Side-chain edits in a minibinder for a TIM barrel protein

The target is a xylose isomerase-like TIM barrel domain-containing protein from Coriobacteriales.

Target sequence: MRFLPTNQIWRYWSFERFLTDVASLDIRDVDLWLCNQHVNIDAHAVYNASEVARLVSRYGVRIRTLTPEQSNPKAYNIASSDSQVQRLTEGYYRQIVSLAARLGARRISVNAGWRLLDDDPSRAWDALCTMLRAICHMAAEEGIEVCVEPLSRTQYRLVMDADGLSRLLGEVNEKNLRATLDTGTIARNGDSLSAHLREVGERVGYVHLTNLDPHVFAHLGWGDSRGVLEPGAVLQELEAHGYEGDCALEMTASAYYDRPREVLARSIETLKGCER

Starting minibinder sequence: GVSDEELARLAEMVRERSQALAREVFAEIRPEMPGMTGLQTMAKFNARFLKFIIALKEELKARGVDGEQEYFLEQVAENAFYGEAFALLREYER

In silico complex, binder last:
């Protein structure tokens, strides 16, 4: 398994600081989270694409995955039934696919969207399938995989468990569609990682390797004493199901903004200590 | 945690302070901007927001917000600060 840092806890630092820090840890492969602070993107363009590409090249960093910012602060929703939101969302993902191709990324990780509690669930599901199919078609033209991630039940999402994820993958049925499994979200939902791995099987394309503190809505890194997941146990579950792919070290805890390099280093050391 | 009424008052205060900070940063860096790239400009806003958000979160904890309320108010701050910053930058480019 390869551990990919994300720039999420660097979002209030310069993009160059993120690249400097990961390079200083001898890391060259990353997951680029498309926050406004680093990537100026909307439904119409990526306004700083050339500068982002130049910096990535200068530091010898490979972008393996683009992870779009959805919902807050952006208003994009792949499960929306609103025709104007649908047009903007499709445009946004067209720009993401274009940027991925430009940066040489072969994977886009997306969340499965949300619905209002009083939305018609079957209509929201149909909208999700339609938009996800369109995204997969755009990505396939560039040889890019799309990995869809179920979200927590507290965020009012459509796809929240292994059964829902397996159903979505089957109904959309695109050759380049796979799943992203987030270990922290699965645990927060009270669900089984092993059940997700079995139900999704060969279509598991990506992992967000995250810990959680049940008292806050945040993804933790590894080696944080607030985290309730045991790193060795999570890695063992992945290995037992034959997962050898990339793992994003997705971290969102606000306490991490102050010293993100130290937090990343601790997370990697903790995980590597368990592989032995 | 705090009541819904107190949370709404905190959100308005946070929004106003965040927008004011973005205007302050813009005024400070504007003379140097002709020699800066877009990412260099954003790094200036980012550094100032980082100091602000760390201090804000300590203030909010002292007022009794819980983790979910804090997360919400952090999003209000980020949206307000960067929304204002991008609006100012768009006007500058015209």

All structures and binding effects described here are computed, and none has been measured.

With the starting sequence as the template, the best design so far, what does p.Phe86Ala do in the binder's third helix? Predicted binding is much weaker. Phe86 rests against target Asn36, and with only a methyl group there, the binder cannot be placed reliably on the target. The ring probably covers surface that alanine cannot reach.

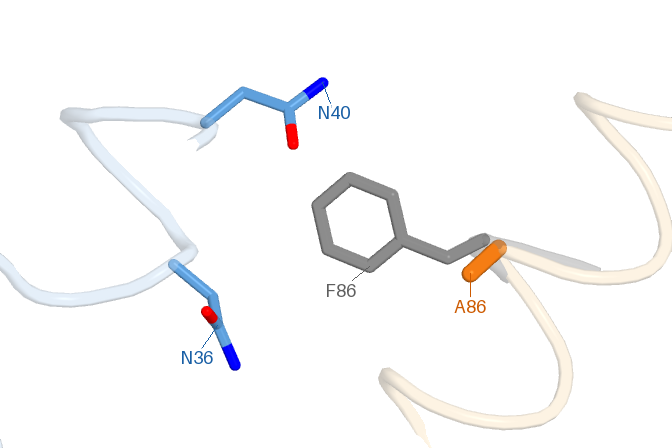
The p.Phe86Ala design laid onto the template's pose, with the old side chain in gray, the new one in orange, and target Asn36 and Asn40 in blue. Each close-up shows one of several predicted models, with close polar atoms joined by dashes; a bond that most other predictions lack is treated as absent in the text.

How does p.Met42Val, in the second helix, fare? It is predicted to be very harmful. Met42 only grazes target Gln37, yet the valine design has no dependable binding mode. So light a contact hardly explains this, though valine's branching near the backbone may suit the helix poorly.

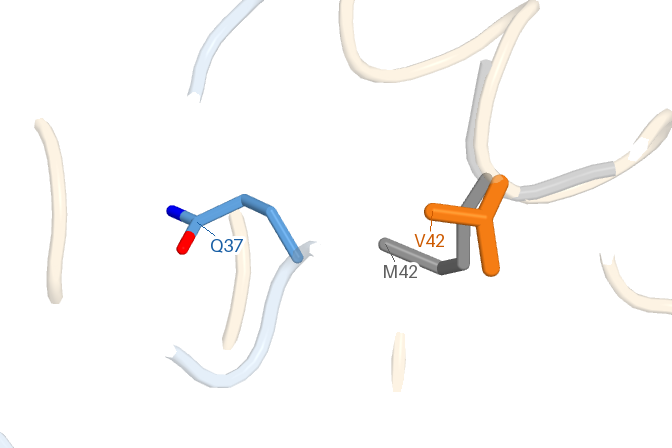
The p.Met42Val design laid onto the template's pose, beside target Gln37.

What follows from p.Tyr92His, near the end of the third helix? This edit is predicted to destabilize the complex greatly. Tyr92 has no lasting contact with the target, but histidine leaves the binder's placement uncertain. The contacts offer no explanation; the tyrosine may support the binder's own fold.

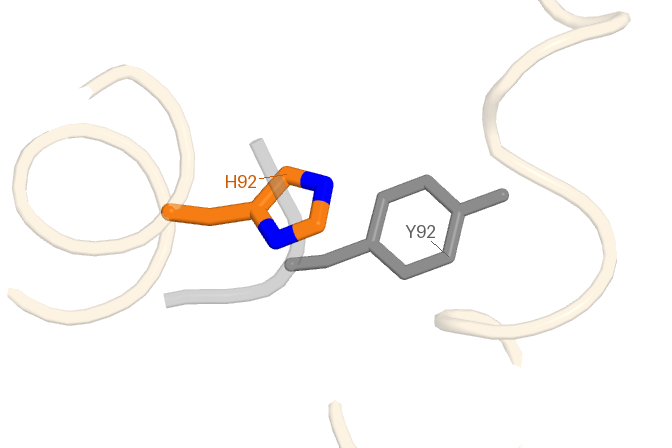
The site of p.Tyr92His, with no target residue close enough to draw.

Earlier in that helix, what is the effect of p.Tyr71Met? The design is predicted to bind far more weakly. Tyr71 lies against target Phe217, and no convincing complex emerges with methionine. A flexible chain may be a poor substitute where one aromatic ring meets another.

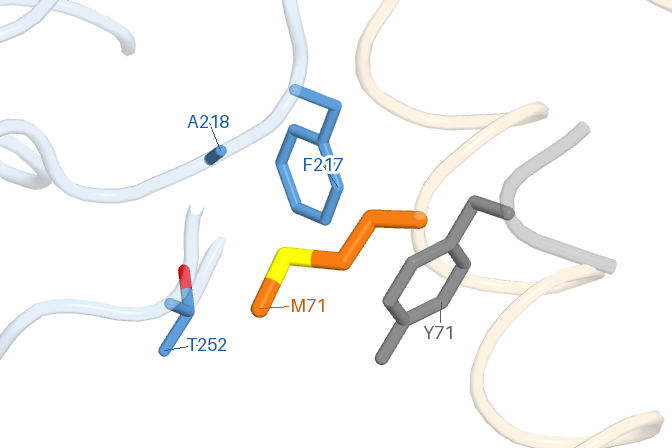
The edit p.Tyr71Met with target Phe217, Ala218 and Thr252.

What happens with p.Gly67Ser, also in the third helix? Predicted binding is stronger, and this design becomes the template. Gly67 makes no consistent target contact, whereas serine brushes the target loop of His215, Val216 and Phe217. That added contact may help, as may a backbone less flexible than glycine's.

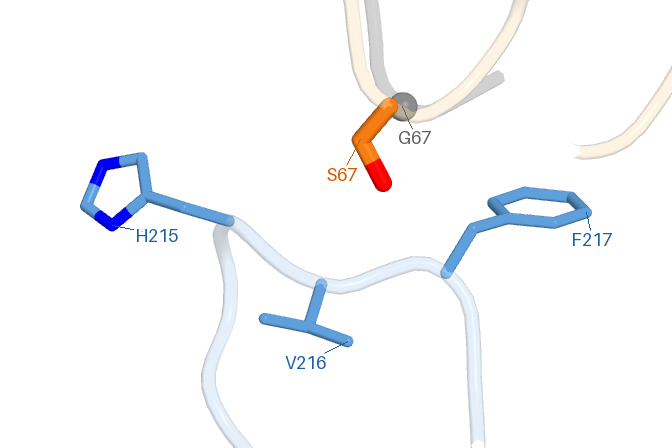
The edit p.Gly67Ser with target His215, Val216 and Phe217.

Does p.Met33Ile, in the first helix, make a difference? It is predicted to be helpful and joins Ser67 in the template. Neither side chain keeps contact with the target, but the interface shifts elsewhere. Binder Ile53 now meets target Tyr12, binder Ser67 forms a hydrogen bond to the backbone of target Phe217, and binder Glu74 trades a hydrogen bond to target Ser254 for one to Tyr257. Isoleucine may act indirectly, by adjusting how the binder's helices sit together.

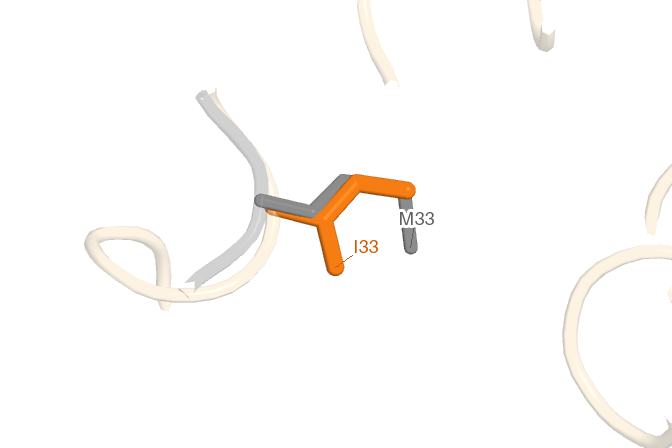
The site of p.Met33Ile, with no target residue near enough to show.

How does the complex respond to p.Leu39Asp in the second helix? The edit is predicted to destabilize it severely. Leu39 nestles against target Phe15, His38 and Glu51. Aspartate keeps the backbone hydrogen bond to Glu51, touches target Ser14, Phe15 and Leu55, and bonds to the backbone of Phe15 and Glu16, but it also puts a negative charge near that of Glu16. Elsewhere, binder Thr37 loses target Glu51 and binder Leu50 loses target Trp13, while binder Glu68 and Tyr82 reach target Thr154 and Asn36, respectively. Charge repulsion and lost hydrophobic packing probably outweigh the new contacts.

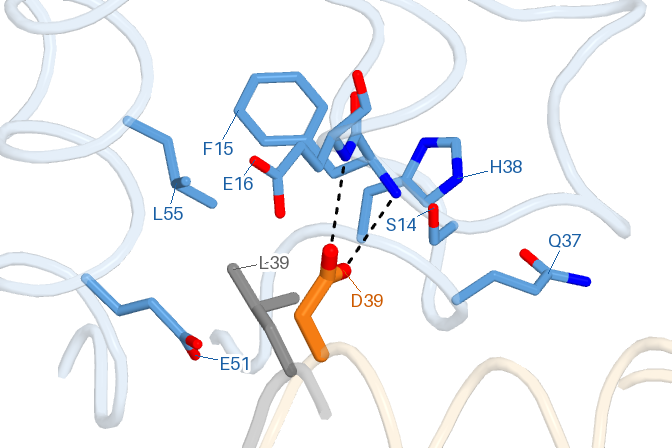
The edit p.Leu39Asp among target residues including Ser14, Phe15, Glu16, His38, Glu51 and Leu55.

What about p.Thr37Lys, in the loop before the second helix? Much weaker binding is predicted. Thr37 sits against target Glu51 and forms a hydrogen bond with it, while the lysine design finds no well-defined position. Although lysine could in principle pair with glutamate, the short threonine seems to fit the spacing better.

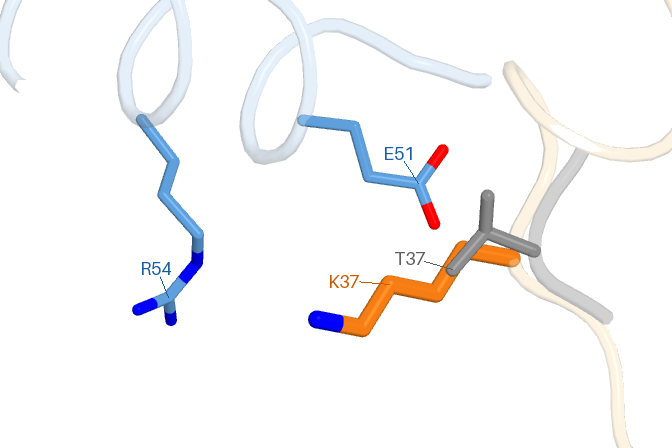
The edit p.Thr37Lys with target Glu51 and Arg54.

What does the charge reversal p.Glu74Lys do in the third helix? It is predicted to be highly harmful. Glu74 makes hydrogen bonds to target Tyr12 and Tyr257 and lies against the latter. With lysine, the arrangement of the complex is in doubt, plausibly because its charged amine cannot accept hydrogen bonds from tyrosine hydroxyls as a carboxylate can.

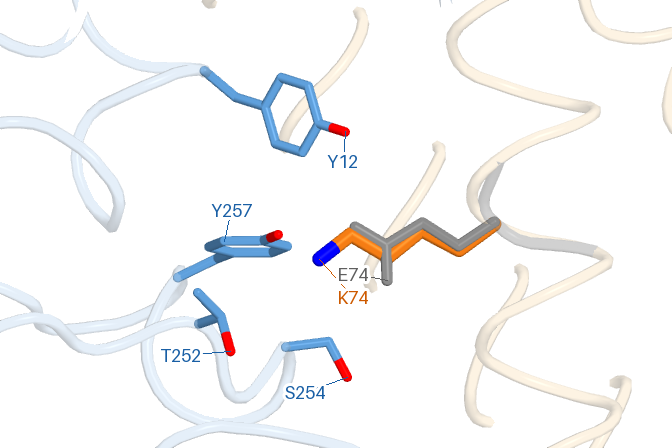
The p.Glu74Lys design laid onto the template's pose, with target Tyr12, Thr252, Ser254 and Tyr257.

How does p.Leu50Ile, an exchange of isomers in the second helix, turn out? The design is predicted to bind much more weakly. Leu50 fits among target Tyr12, Trp13 and Tyr257, and isoleucine yields no trustworthy placement. Both side chains are hydrophobic and equal in size, so this aromatic patch, or the helix itself, appears sensitive to where the chain branches.

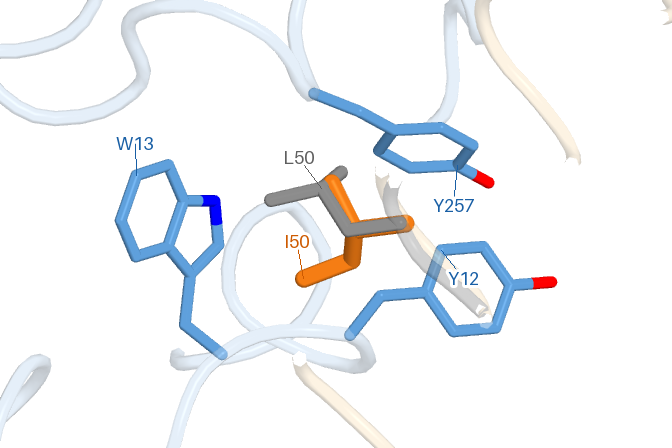
The p.Leu50Ile design laid onto the template's pose, with target Tyr12, Trp13 and Tyr257.

What comes of p.Tyr82Val in the third helix? Predicted binding is weaker. Tyr82 touches target Tyr12 and Gln37, but valine reaches only Gln37. Binder Met42 and Asn79 gain contact with target Gln37 and Pro73, respectively, while binder Ile54 parts from target Asp258. These adjustments apparently do not make up for losing the ring beside Tyr12.

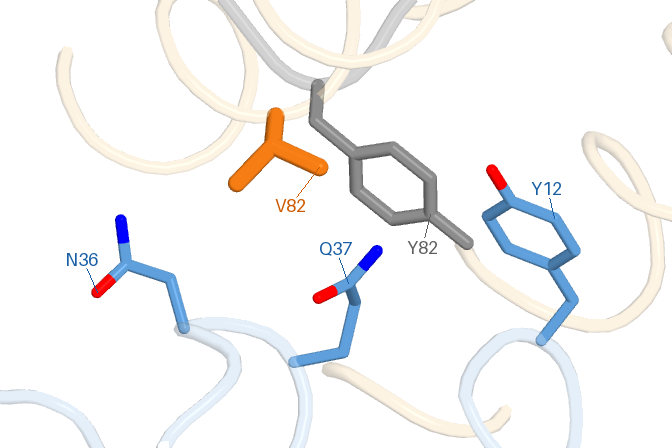
The edit p.Tyr82Val with target Tyr12, Asn36 and Gln37.

One helical turn earlier, how does p.Glu78Leu compare with the template? It is predicted to destabilize the complex. Glu78 forms a salt bridge with target Arg11 and hydrogen bonds with target Tyr12 and Gln37, though it lies near the like charge of target Glu69. Leucine makes only packing contacts, with target Arg11, Tyr12 and Pro73. Binder Asn79 also meets Pro73, and binder Ile53 loses Tyr12. The polar network seems to be worth more than the new packing and the relief from repulsion.

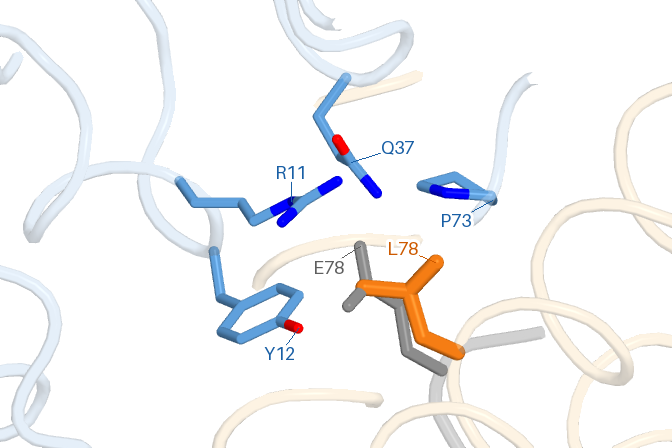
The edit p.Glu78Leu with target Arg11, Tyr12, Gln37 and Pro73.

Back in the second helix, what does p.Asn46Val bring? Far weaker binding is predicted. Asn46 lies against target Tyr12 and Gln37 and forms a hydrogen bond to the backbone of target Trp13. Valine's side chain cannot make that bond, which may be why the design has no settled position on the target.

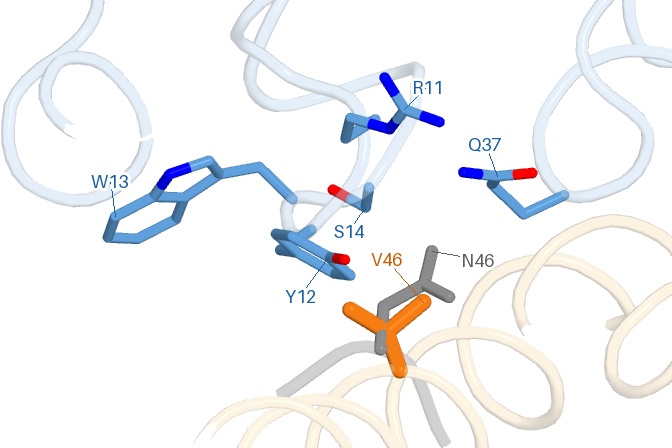
The edit p.Asn46Val with target Arg11, Tyr12, Trp13, Ser14 and Gln37.

And p.Gln40Tyr, near the start of that helix? The edit is predicted to be very harmful. Gln40 makes only glancing contact with target Glu51, and with tyrosine the complex can no longer be modelled with confidence. The bulky ring might disturb its neighbours, but the contacts leave the cause open.

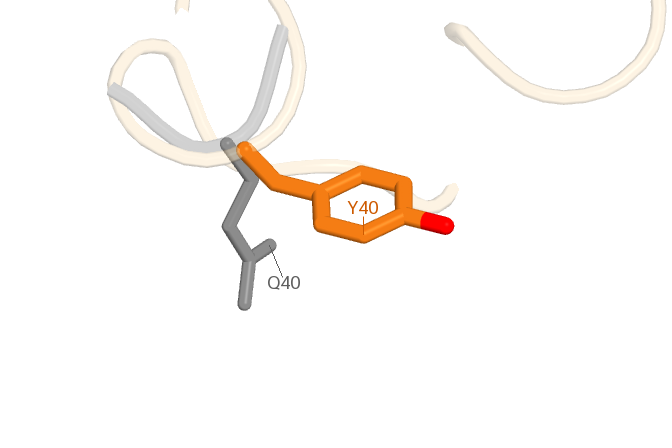
The p.Gln40Tyr design laid onto the template's pose, with no target residue close enough to draw.

What is the result of p.Asn79Gly in the third helix? It is predicted to stabilize the complex and is carried into the template. Asn79 makes a hydrogen bond to target Asn72, whereas glycine has no persistent target contact. Meanwhile, binder Met42 settles against target Gln37. Removing the side chain may let the binder seat better, although the Met42 contact also appears with p.Tyr82Val and so does not by itself ensure a gain.

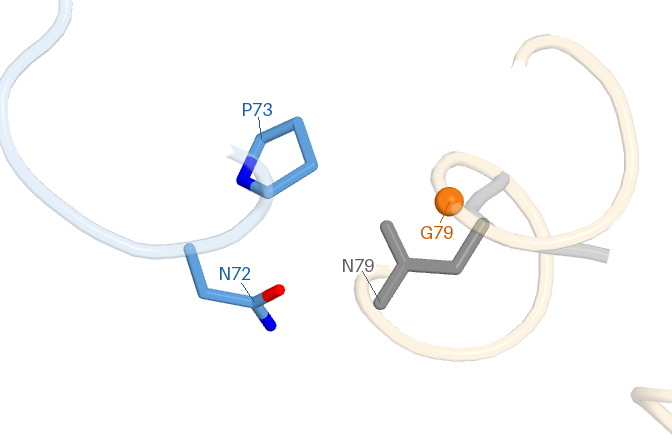
The edit p.Asn79Gly with target Asn72 and Pro73.

The best design overall combines p.Met33Ile, p.Gly67Ser and p.Asn79Gly. It is predicted to bind far more tightly than the starting design, and its interface is modelled with confidence.

Final sequence: GVSDEELARLAEMVRERSQALAREVFAEIRPEIPGMTGLQTMAKFNARFLKFIIALKEELKARGVDSEQEYFLEQVAEGAFYGEAFALLREYER

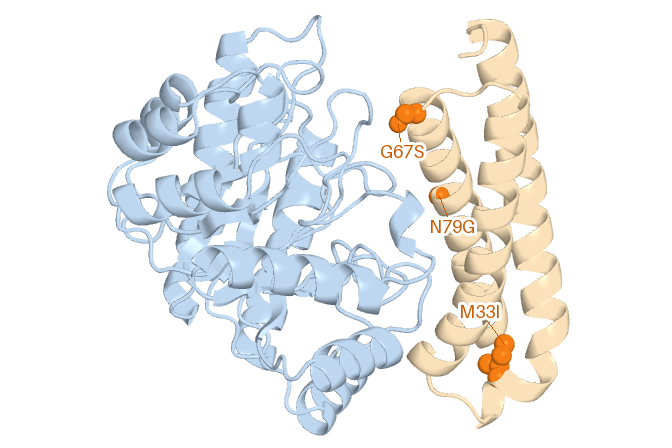
The whole final complex, with the target in pale blue, the binder in pale orange and the side chains that differ from the start as orange spheres.

Against this target, the predictions favor a binder that surrounds target Tyr12 and nearby Arg11, Trp13 and Gln37 with both polar and hydrophobic groups. On the binder, that means an amide at Asn46, carboxylates at Glu74 and Glu78, leucine's shape at position 50 and an aromatic ring at Tyr82, with further packing from Met42, Phe49 and Ile53. Around this centre, they favor a short hydroxyl side chain at Thr37 for target Glu51, hydrophobic Leu39 for target Phe15 and His38, and the ring of Phe86 for target Asn36 and Asn40. They also prefer serine at binder position 67, beside target Val216, along with isoleucine at 33 and glycine at 79.

The predictions argue against a negative charge at binder position 39, lysine at 37 or 74, nonpolar replacements at 46 or 78, branching next to the backbone at 42 or 50, and loss of the rings at 71, 82 or 86. They also favor keeping binder Gln40 and Tyr92, even though these have little or no contact with the target.